# Antibody mutations against UPF0102 protein A2390_00830

The target is UPF0102 protein A2390_00830 from Candidatus Liptonbacteria.

Target sequence: MAFHLKIGKLGEELACGYLKESGYKLVERNWGKKFGEIDIIAINTSKILVFVEVKTIKVYAKSFGDNSANLLISPEDNLTKAKLIKLKKICEFYANLHPELVKDAGWRIDLVAVVVNEKKVKVRHYKNIGI

Starting Fv (heavy chain H: and light chain L:, each numbered sequentially): VH: EVQLVQSGAEVKKPGASVKVSCKASGYTFRLFIVYWVRQAPGQGLEWIGEITFYRGKENFNEKFKSRATLTVDTSTSTAYLELSSLRSEDTAVYYCARSFIDTYWGQGTLVTVSS VL: DIQMTQSPSSLSASVGDRVTITCKASQNIYKNLAWFQQKPGKAPKGLIYSGTTLQSGVPSRFSGSGSGTDFTLTISSLQPEDFATYYCQQGFDNPYTFGQGTKVEIK

Here is the predicted structure of the unmutated complex.
Amino acid sequence: MAFHLKIGKLGEELACGYLKESGYKLVERNWGKKFGEIDIIAINTSKILVFVEVKTIKVYAKSFGDNSANLLISPEDNLTKAKLIKLKKICEFYANLHPELVKDAGWRIDLVAVVVNEKKVKVRHYKNIGI
Amino acid sequence: EVQLVQSGAEVKKPGASVKVSCKASGYTFRLFIVYWVRQAPGQGLEWIGEITFYRGKENFNEKFKSRATLTVDTSTSTAYLELSSLRSEDTAVYYCARSFIDTYWGQGTLVTVSS
Amino acid sequence: DIQMTQSPSSLSASVGDRVTITCKASQNIYKNLAWFQQKPGKAPKGLIYSGTTLQSGVPSRFSGSGSGTDFTLTISSLQPEDFATYYCQQGFDNPYTFGQGTKVEIK
Repeated sequence: MAFHLKIGKLGEELACGYLKESGYKLVERNWGKKFGEIDIIAINTSKILVFVEVKTIKVYAKSFGDNSANLLISPEDNLTKAKLIKLKKICEFYANLHPELVKDAGWRIDLVAVVVNEKKVKVRHYKNIGI
Repeated sequence: EVQLVQSGAEVKKPGASVKVSCKASGYTFRLFIVYWVRQAPGQGLEWIGEITFYRGKENFNEKFKSRATLTVDTSTSTAYLELSSLRSEDTAVYYCARSFIDTYWGQGTLVTVSS
Repeated sequence: DIQMTQSPSSLSASVGDRVTITCKASQNIYKNLAWFQQKPGKAPKGLIYSGTTLQSGVPSRFSGSGSGTDFTLTISSLQPEDFATYYCQQGFDNPYTFGQGTKVEIK
């Protein structure tokens, strides 16, 4: 039964599929140190190193219609300032360990919000968050 | 609790087609990727292709692209591999697998191609 | 295509031994590598994904290490149920190729 699966694991798999279909090359998943964890590390089509935070939102009410989930998803709804600060620190730590991946293209942090119900998946990709 | 149950063994003549089914249970079928792999007798593993349930998008090993079709039926939670223009070297056990961080495999379907 | 080369092709070991199997990719695959165990007449079983992450329900005596082109599967203390063939598979680029396998046999 899908409900006994950790909802975050479901969202991460769906985010990986979305990124691959969008041309991203996956580098690592769930990379962490004691002070933080990065959900997905990838390289986009422009060779930018992209750290992806994944948020999974389960929507139960079909009465909202197809568009109602769009109105409830924003970076501010899914990622607190404190979480973003911690994420920036761990991403910078990783980038310093891997200068070959950063090169002249640099790095950025993206949010991928995955909205699921029994029948549909919607993915929202917010690029370069926290600027 | 994740289970992938495949259709039974098949014997085919060269030039025929085969359609192998893979029924999933224990998770929401529509949200995952299903992979197909084969293993000829006494040999290693060969990736055939995959299909995403999110968009129904196929991604094939070029070796099989002209002869293989991957489909899904979300109402029955079943994925299908169809392989046409069968040859004797297509004799193998065909596996479906599902990747959701953890990988789960079906029991395999032996397809024998003989004249 | 990315070639995956396993070493050794076979080995003999005793219960309790530390076993190490290597897998080398022909190009950088970062951490996009999985390890599988297959017993005769059975479907493969997932052990490790993303190079180092143990799959749920897999005993802790199994571990994976490496990134880039060189990867290692280690069994810290071989058990009777571990005699099998082990495969690596890269998941970086199509076609997602397997290594040729490493057969672990009882000495």

Every structure and every effect on binding described here comes from computation, and none has been measured.

## 1. H:K57L

With H:K57L, predicted binding is much weaker. H:Lys57, in CDR-H2, only grazes target Glu21, yet the leucine variant cannot be placed reliably on the target. Losing a positive charge near that carboxylate may matter, though so slight a contact hardly explains the size of the effect. The starting design remains the template.

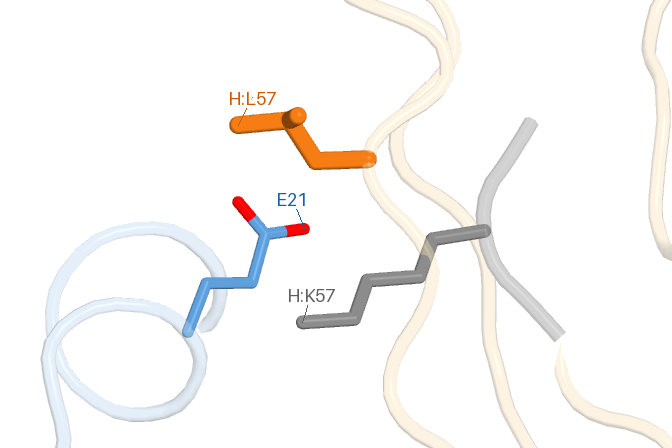
H:K57L beside target Glu21, with the old side chain in gray, the new one in orange and the target in blue. Dashes in these pictures mark polar contacts in a single prediction; the text goes by what most predictions agree on, which may be fewer bonds.

## 2. H:R55Y and H:F100S

Together, H:R55Y and H:F100S underperform badly in silico and are dropped. In the template, H:Arg55 of CDR-H2 forms a salt bridge with target Glu21, while H:Phe100 of CDR-H3 lies against target Leu5, Lys9 and Glu13. The variant has no dependable binding mode. Tyrosine cannot supply the charge, nor serine the broad nonpolar surface, so either could be responsible.

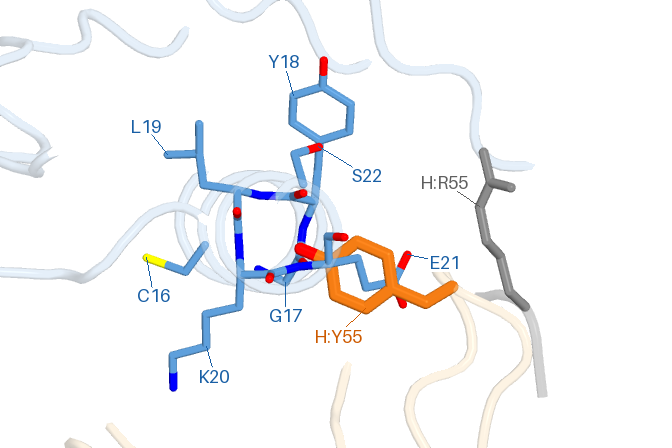
H:R55Y near target Cys16 through Ser22, with the variant laid onto the earlier design's pose.

## 3. H:T52E

H:T52E is predicted to be very harmful, and the template stays. The hydroxyl of H:Thr52, in CDR-H2, hydrogen-bonds to target Glu21. With glutamate there, no convincing complex emerges, plausibly because a hydrogen-bond donor has become a negative charge facing another.

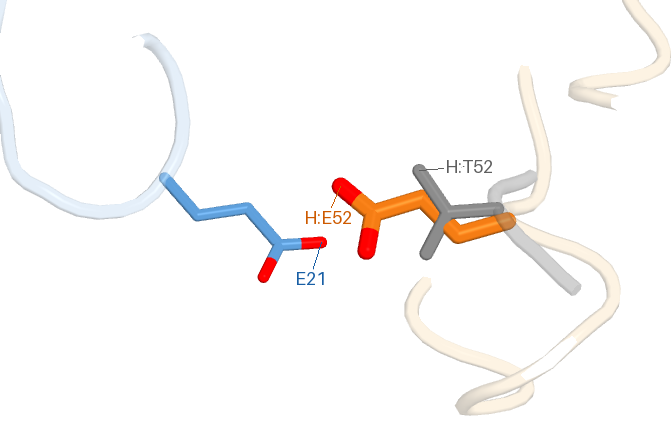
H:T52E beside target Glu21, with the variant superposed on the earlier design's pose.

## 4. L:N32S

L:N32S leaves predicted binding about the same and is not kept. In CDR-L1, serine reproduces the hydrogen bond from L:Asn32 to the backbone of target Leu26, suggesting that either small polar side chain can serve this strand. Elsewhere, H:Ile33 meets target Gly17, H:Lys57 settles against target Glu21 and H:Ser99 bonds to target Glu13, without net benefit.

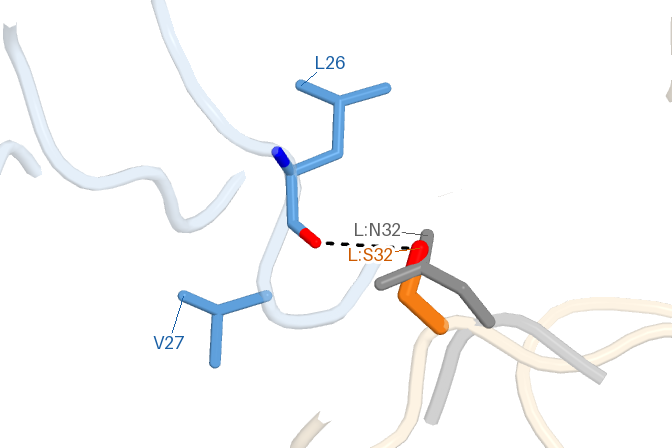
L:N32S next to target Leu26 and Val27.

## 5. H:T28I and H:I101G

The combination of H:T28I and H:I101G outperforms the template in silico and replaces it. In CDR-H1, H:Thr28 brushes target Glu118, whereas the isoleucine has no consistent partner. In CDR-H3, the packing of H:Ile101 against target Lys9 gives way to a hydrogen bond from the glycine backbone to target Glu13.

H:Tyr54 also reaches target Leu14, while H:Phe32 leaves target Leu10 and H:Thr52 releases target Glu21. Glycine may let the loop present its backbone to the helix, but the two mutations cannot be credited separately.

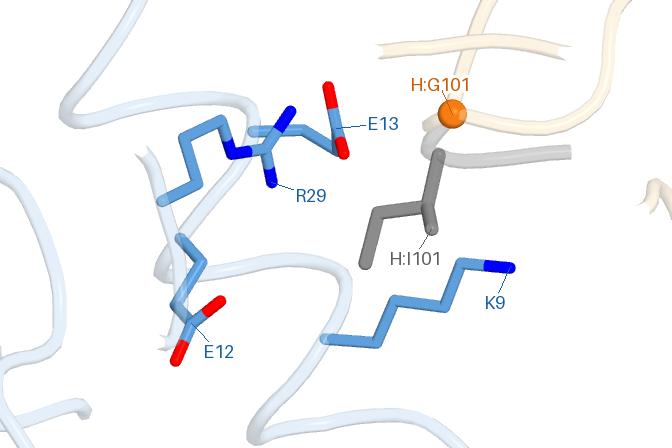
H:I101G with target Lys9, Glu12, Glu13 and Arg29.

## 6. H:Y27P, H:F100W, L:Y30F and L:N94K

Predicted binding is stronger with H:Y27P, H:F100W, L:Y30F and L:N94K, and all four enter the template. The Fv shifts on the target. H:Phe100 lies on target Leu10 and Glu13, but the tryptophan sits farther along the helix, on Gly17 and Lys20. L:Phe30 keeps the tyrosine's contact with target Val27 and trades Ile43 for Leu101, all nonpolar partners suited to a ring without a hydroxyl. H:Pro27 just reaches target Glu118, where tyrosine had no steady contact, and position L:94 stays off the target.

CDR-H1 rearranges as well. H:Ile28 takes over target Lys119 from H:Arg30, H:Phe29 takes over target Leu10 from H:Leu31, and H:Phe32 meets target Leu14. The gain belongs to the whole set.

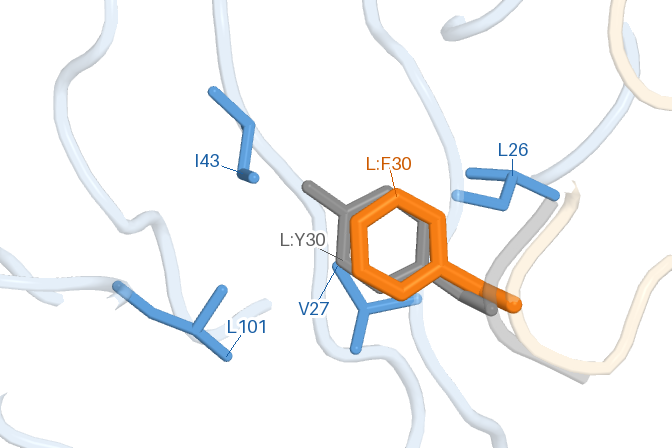
L:Y30F among target Leu26, Val27, Ile43 and Leu101.

## 7. H:F29I and L:G91M

H:F29I with L:G91M is predicted to be harmless but no better, so the template is unchanged. H:Phe29 covers target Phe3, Ile7 and Leu10; isoleucine keeps Leu10 and turns to Val116 and Glu118, apparently a fair exchange. In CDR-L3, position L:91 bonds to target Lys20 through its backbone, which methionine does as well as glycine.

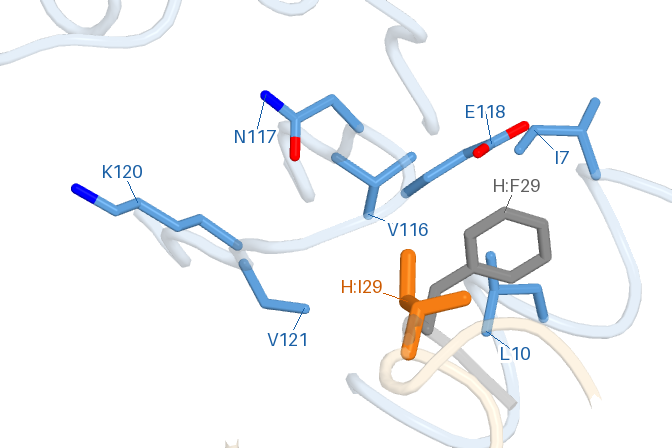
H:F29I amid target Ile7, Leu10, Val116, Asn117, Glu118, Lys120 and Val121.

## 8. H:W100H and H:D102Y

H:W100H and H:D102Y make little difference in silico and are set aside. The smaller histidine rests on target Glu13 instead of Gly17 and Lys20, and H:Tyr102 loses the aspartate's glancing contact with target Lys9 and Glu13.

The Fv moves again. H:Arg30 returns to target Lys119 and H:Leu31 to target Leu10 and Val121, while H:Ile28, H:Phe29 and H:Phe32 give up the contacts gained in variant 6. CDR-H1 seems to have comparable ways of covering this surface.

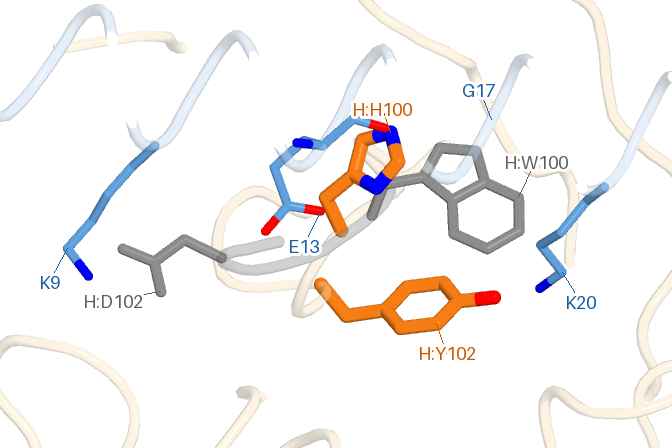
H:W100H and H:D102Y with target Lys9, Glu13, Gly17 and Lys20.

## 9. H:S99Y and L:F30L

Combining H:S99Y with L:F30L makes predicted binding far weaker, and neither is retained. H:Ser99 has no stable target contact in the template, whereas L:Phe30 rests on target Val27 and Leu101. The variant's position is too uncertain to assign new contacts. Leucine may cover that patch less well than a flat ring, although the added bulk in CDR-H3 could also contribute.

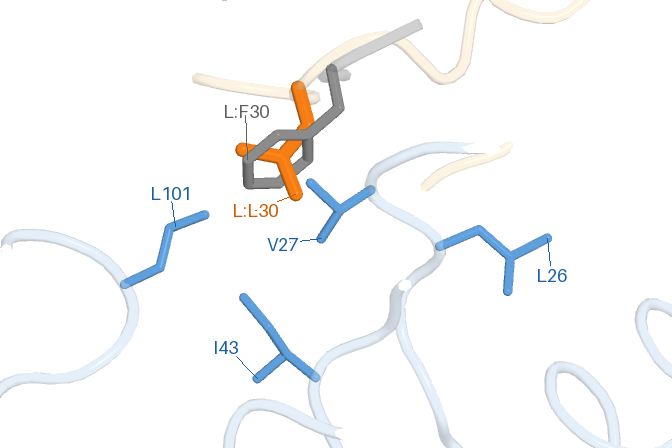
L:F30L with target Leu26, Val27, Ile43 and Leu101.

## 10. H:R55Y and L:Y49D

H:R55Y paired with L:Y49D underperforms by a wide margin in silico, leaving the template in place. H:Tyr55 packs against target Val121 and bonds to its backbone, but the arginine's salt bridge to target Glu21 is gone. In the framework, L:Tyr49 skims target Lys9 and Arg29, and aspartate engages neither despite its complementary charge. Both variants carrying H:R55Y fare poorly, which implicates the lost salt bridge without isolating it.

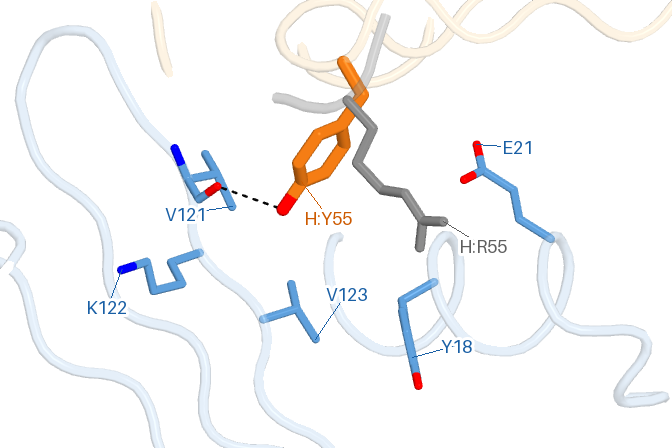
H:R55Y with target Tyr18, Glu21, Val121, Lys122 and Val123.

## 11. H:R30V and H:G101Y

H:R30V and H:G101Y are jointly predicted to be helpful, and this variant becomes the template. Neither arginine nor valine at H:30 holds a steady contact here. H:Gly101 by now only skirts target Glu13 and Arg29, and the tyrosine packs against Glu13. Meanwhile H:Ile28 leaves target Lys119 and H:Trp100 leaves target Lys20.

The ring may fill space that glycine left open, although the valine could share the credit. Evidently the gain in variant 5 did not mean that H:101 must be small.

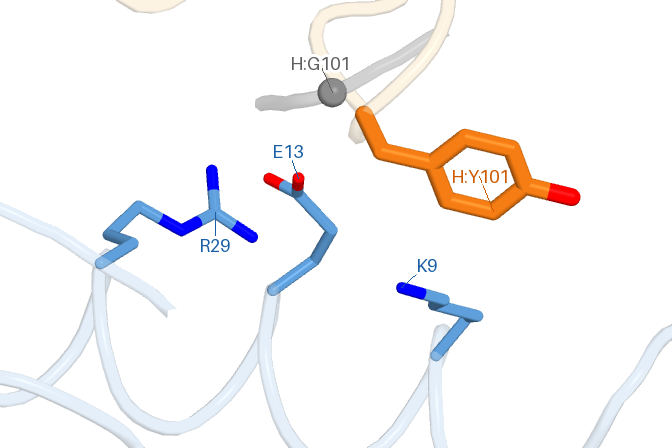
H:G101Y near target Lys9, Glu13 and Arg29.

## 12. H:F29M, H:K57Y, H:W100V and L:F92P

With H:F29M, H:K57Y, H:W100V and L:F92P, predicted binding is much weaker, and the set is discarded. In the template, H:Phe29 contacts target Phe3, Leu10, Val116 and Asn117; H:Lys57 lies along target Glu21; H:Trp100 grazes target Glu13; and L:Phe92 rests on target Lys25. No trustworthy complex is obtained for the variant. The loss of H:Lys57 echoes variant 1, but the missing aromatic rings, or proline's constraint on CDR-L3, could matter as much.

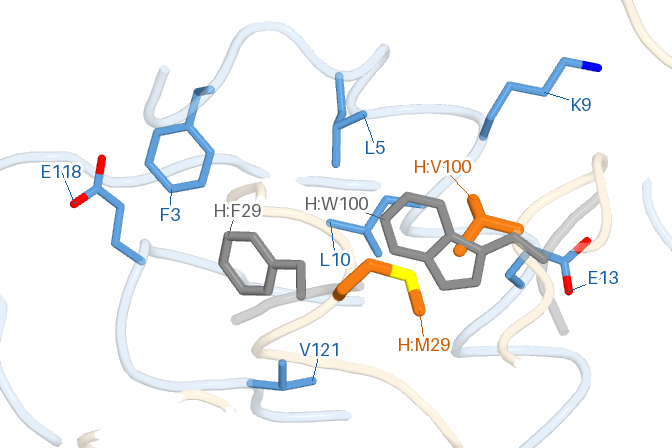
H:F29M and H:W100V with target Phe3, Leu5, Lys9, Leu10, Glu13, Glu118 and Val121, the variant laid onto the earlier design's pose.

## 13. H:W100F

H:W100F, which restores the starting residue, outperforms the template in silico and is carried forward. The tryptophan only brushes target Glu13 and the phenylalanine has no steady contact, so the benefit is probably indirect. The Fv repositions, bringing H:Ile28 onto target Ile7 and H:Val30 onto target Val121, while H:Phe29 leaves target Phe3 and Leu10.

In this background, the smaller ring may allow the aliphatic residues of CDR-H1 to seat better. Tryptophan's place in variant 6 may thus have owed more to its companion mutations.

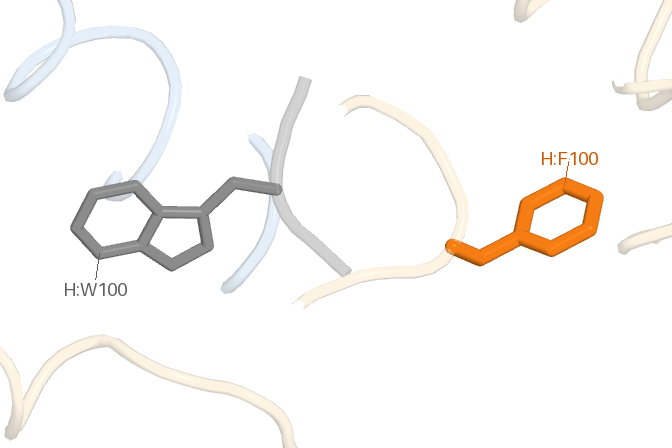
H:W100F with the old binder laid onto the new pose and no target residue close enough to draw.

## 14. H:S99Y and H:D102L

The pair H:S99Y and H:D102L is predicted to be neutral and is not adopted. H:Ser99 now hydrogen-bonds to target Glu13, which tyrosine merely grazes. H:Leu102 reaches target Phe3 and Leu10, where aspartate had no steady partner. H:Phe100 gains target Glu13, and H:Tyr101 leaves target Arg29 to pack on Leu10 and bond to the Lys6 backbone.

New nonpolar packing may offset the lost contacts. Tolerance of H:Tyr99 here also points toward L:F30L as the problem in variant 9, though the backgrounds differ.

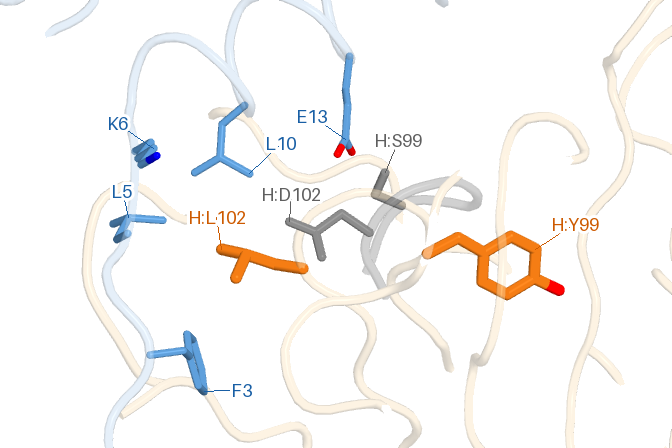
H:D102L and H:S99Y with target Phe3, Leu5, Lys6, Leu10 and Glu13.

## 15. L:K31S and L:Y49F

Predicted binding is weaker with L:K31S and L:Y49F, so the template stands. L:Lys31 makes a main-chain hydrogen bond with target Val27, and its side chain both lies along target Glu28 and forms a salt bridge with it. Serine keeps the main-chain bond but offers Glu28 only a neutral hydrogen bond. L:Phe49 loses the tyrosine's faint contact with target Lys9. The shorter, uncharged residue at L:31 is the likelier cause.

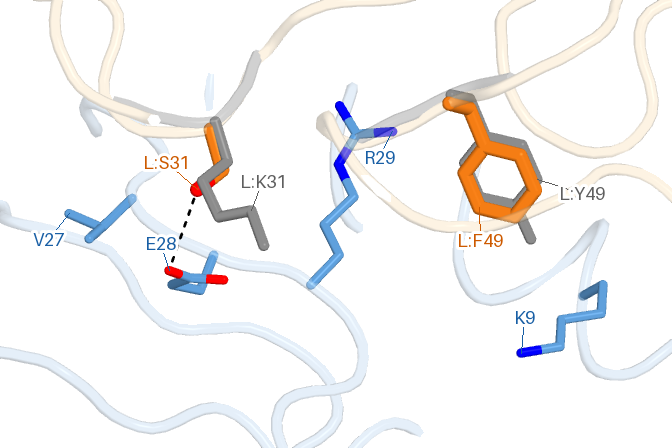
L:K31S and L:Y49F with target Lys9, Val27, Glu28 and Arg29.

## 16. H:D102Y and L:S56T

H:D102Y and L:S56T perform about as well as the template in silico and are not kept. Neither residue at H:102 engages the target steadily. In CDR-L2, L:Ser56 hydrogen-bonds to target Lys6 and threonine does not, which suggests that this bond contributes little.

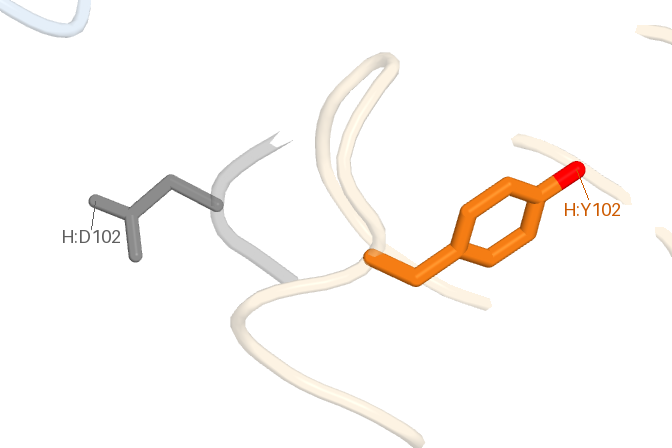
H:D102Y with the old binder laid onto the new pose, and no target residue within drawing range.

## 17. H:R98S and H:Y104H

H:R98S together with H:Y104H is predicted to be harmful, and both are rejected. In CDR-H3, H:Arg98 packs against target Leu10 and forms a salt bridge with Glu13, and serine does neither. Position H:104 is off the target before and after.

As the Fv shifts, H:Ile28 loses target Ile7 and H:Val30 loses target Lys119 and Val121. Renewed contacts from H:Phe29 to target Leu10, H:Phe32 to Leu14 and H:Thr52 to Glu21 do not compensate. Losing the arginine is the more plausible explanation, though it is not tested alone.

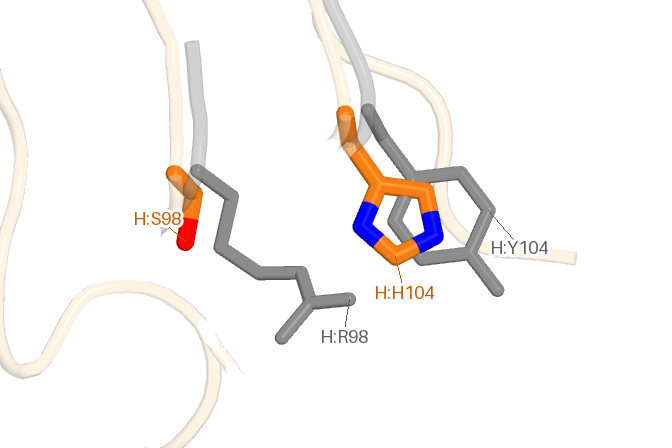
H:R98S and H:Y104H with the old binder laid onto the new pose and no target residue near enough to show.

## What the predictions favor

The best design is variant 13, which has a confidently modelled interface and far stronger predicted binding than the start. It carries H:Y27P, H:T28I, H:R30V, H:I101Y, L:Y30F and L:N94K.

Final Fv: VH: EVQLVQSGAEVKKPGASVKVSCKASGPIFVLFIVYWVRQAPGQGLEWIGEITFYRGKENFNEKFKSRATLTVDTSTSTAYLELSSLRSEDTAVYYCARSFYDTYWGQGTLVTVSS VL: DIQMTQSPSSLSASVGDRVTITCKASQNIFKNLAWFQQKPGKAPKGLIYSGTTLQSGVPSRFSGSGSGTDFTLTISSLQPEDFATYYCQQGFDKPYTFGQGTKVEIK

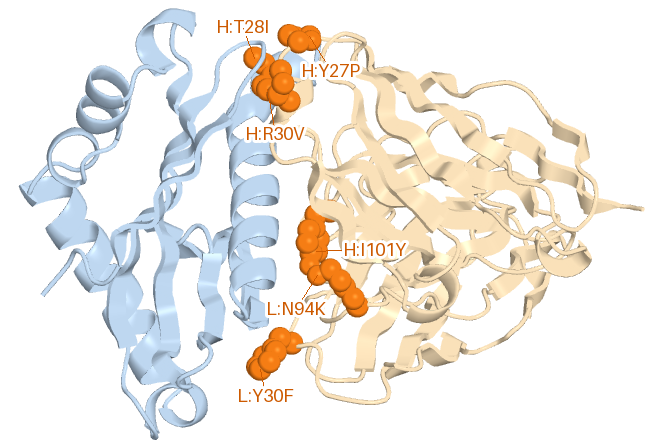
The final complex, with the target in pale blue, the binder in pale orange and side chains that differ from the start as orange spheres.

The predictions favor nonpolar cover for target Ile7, Leu10, Leu14, Val116 and Val121, supplied by the aliphatic side chains at H:28, H:30, H:31 and H:33 and the rings of H:Phe32 and H:Tyr54. Aromatic residues also suit L:30, over target Val27; L:92, against target Lys25; and H:101, against target Arg29. At H:100, phenylalanine is preferred to tryptophan in the final background.

The target's glutamates appear to want long, positive partners: H:Arg98 for Glu13, L:Lys31 for Glu28 and H:Lys57 for Glu21. H:Arg55 is also worth keeping, although its salt bridge is not among the final contacts. A small polar residue at L:32 serves the backbone of target Leu26, while H:Ser99 bonds to target Glu13, and the L:91 backbone and L:Tyr96 bond to target Lys20.

The changes to avoid, on these predictions, are an acidic residue facing target Glu21, loss of those basic side chains and, less certainly, removal of the ring at L:30.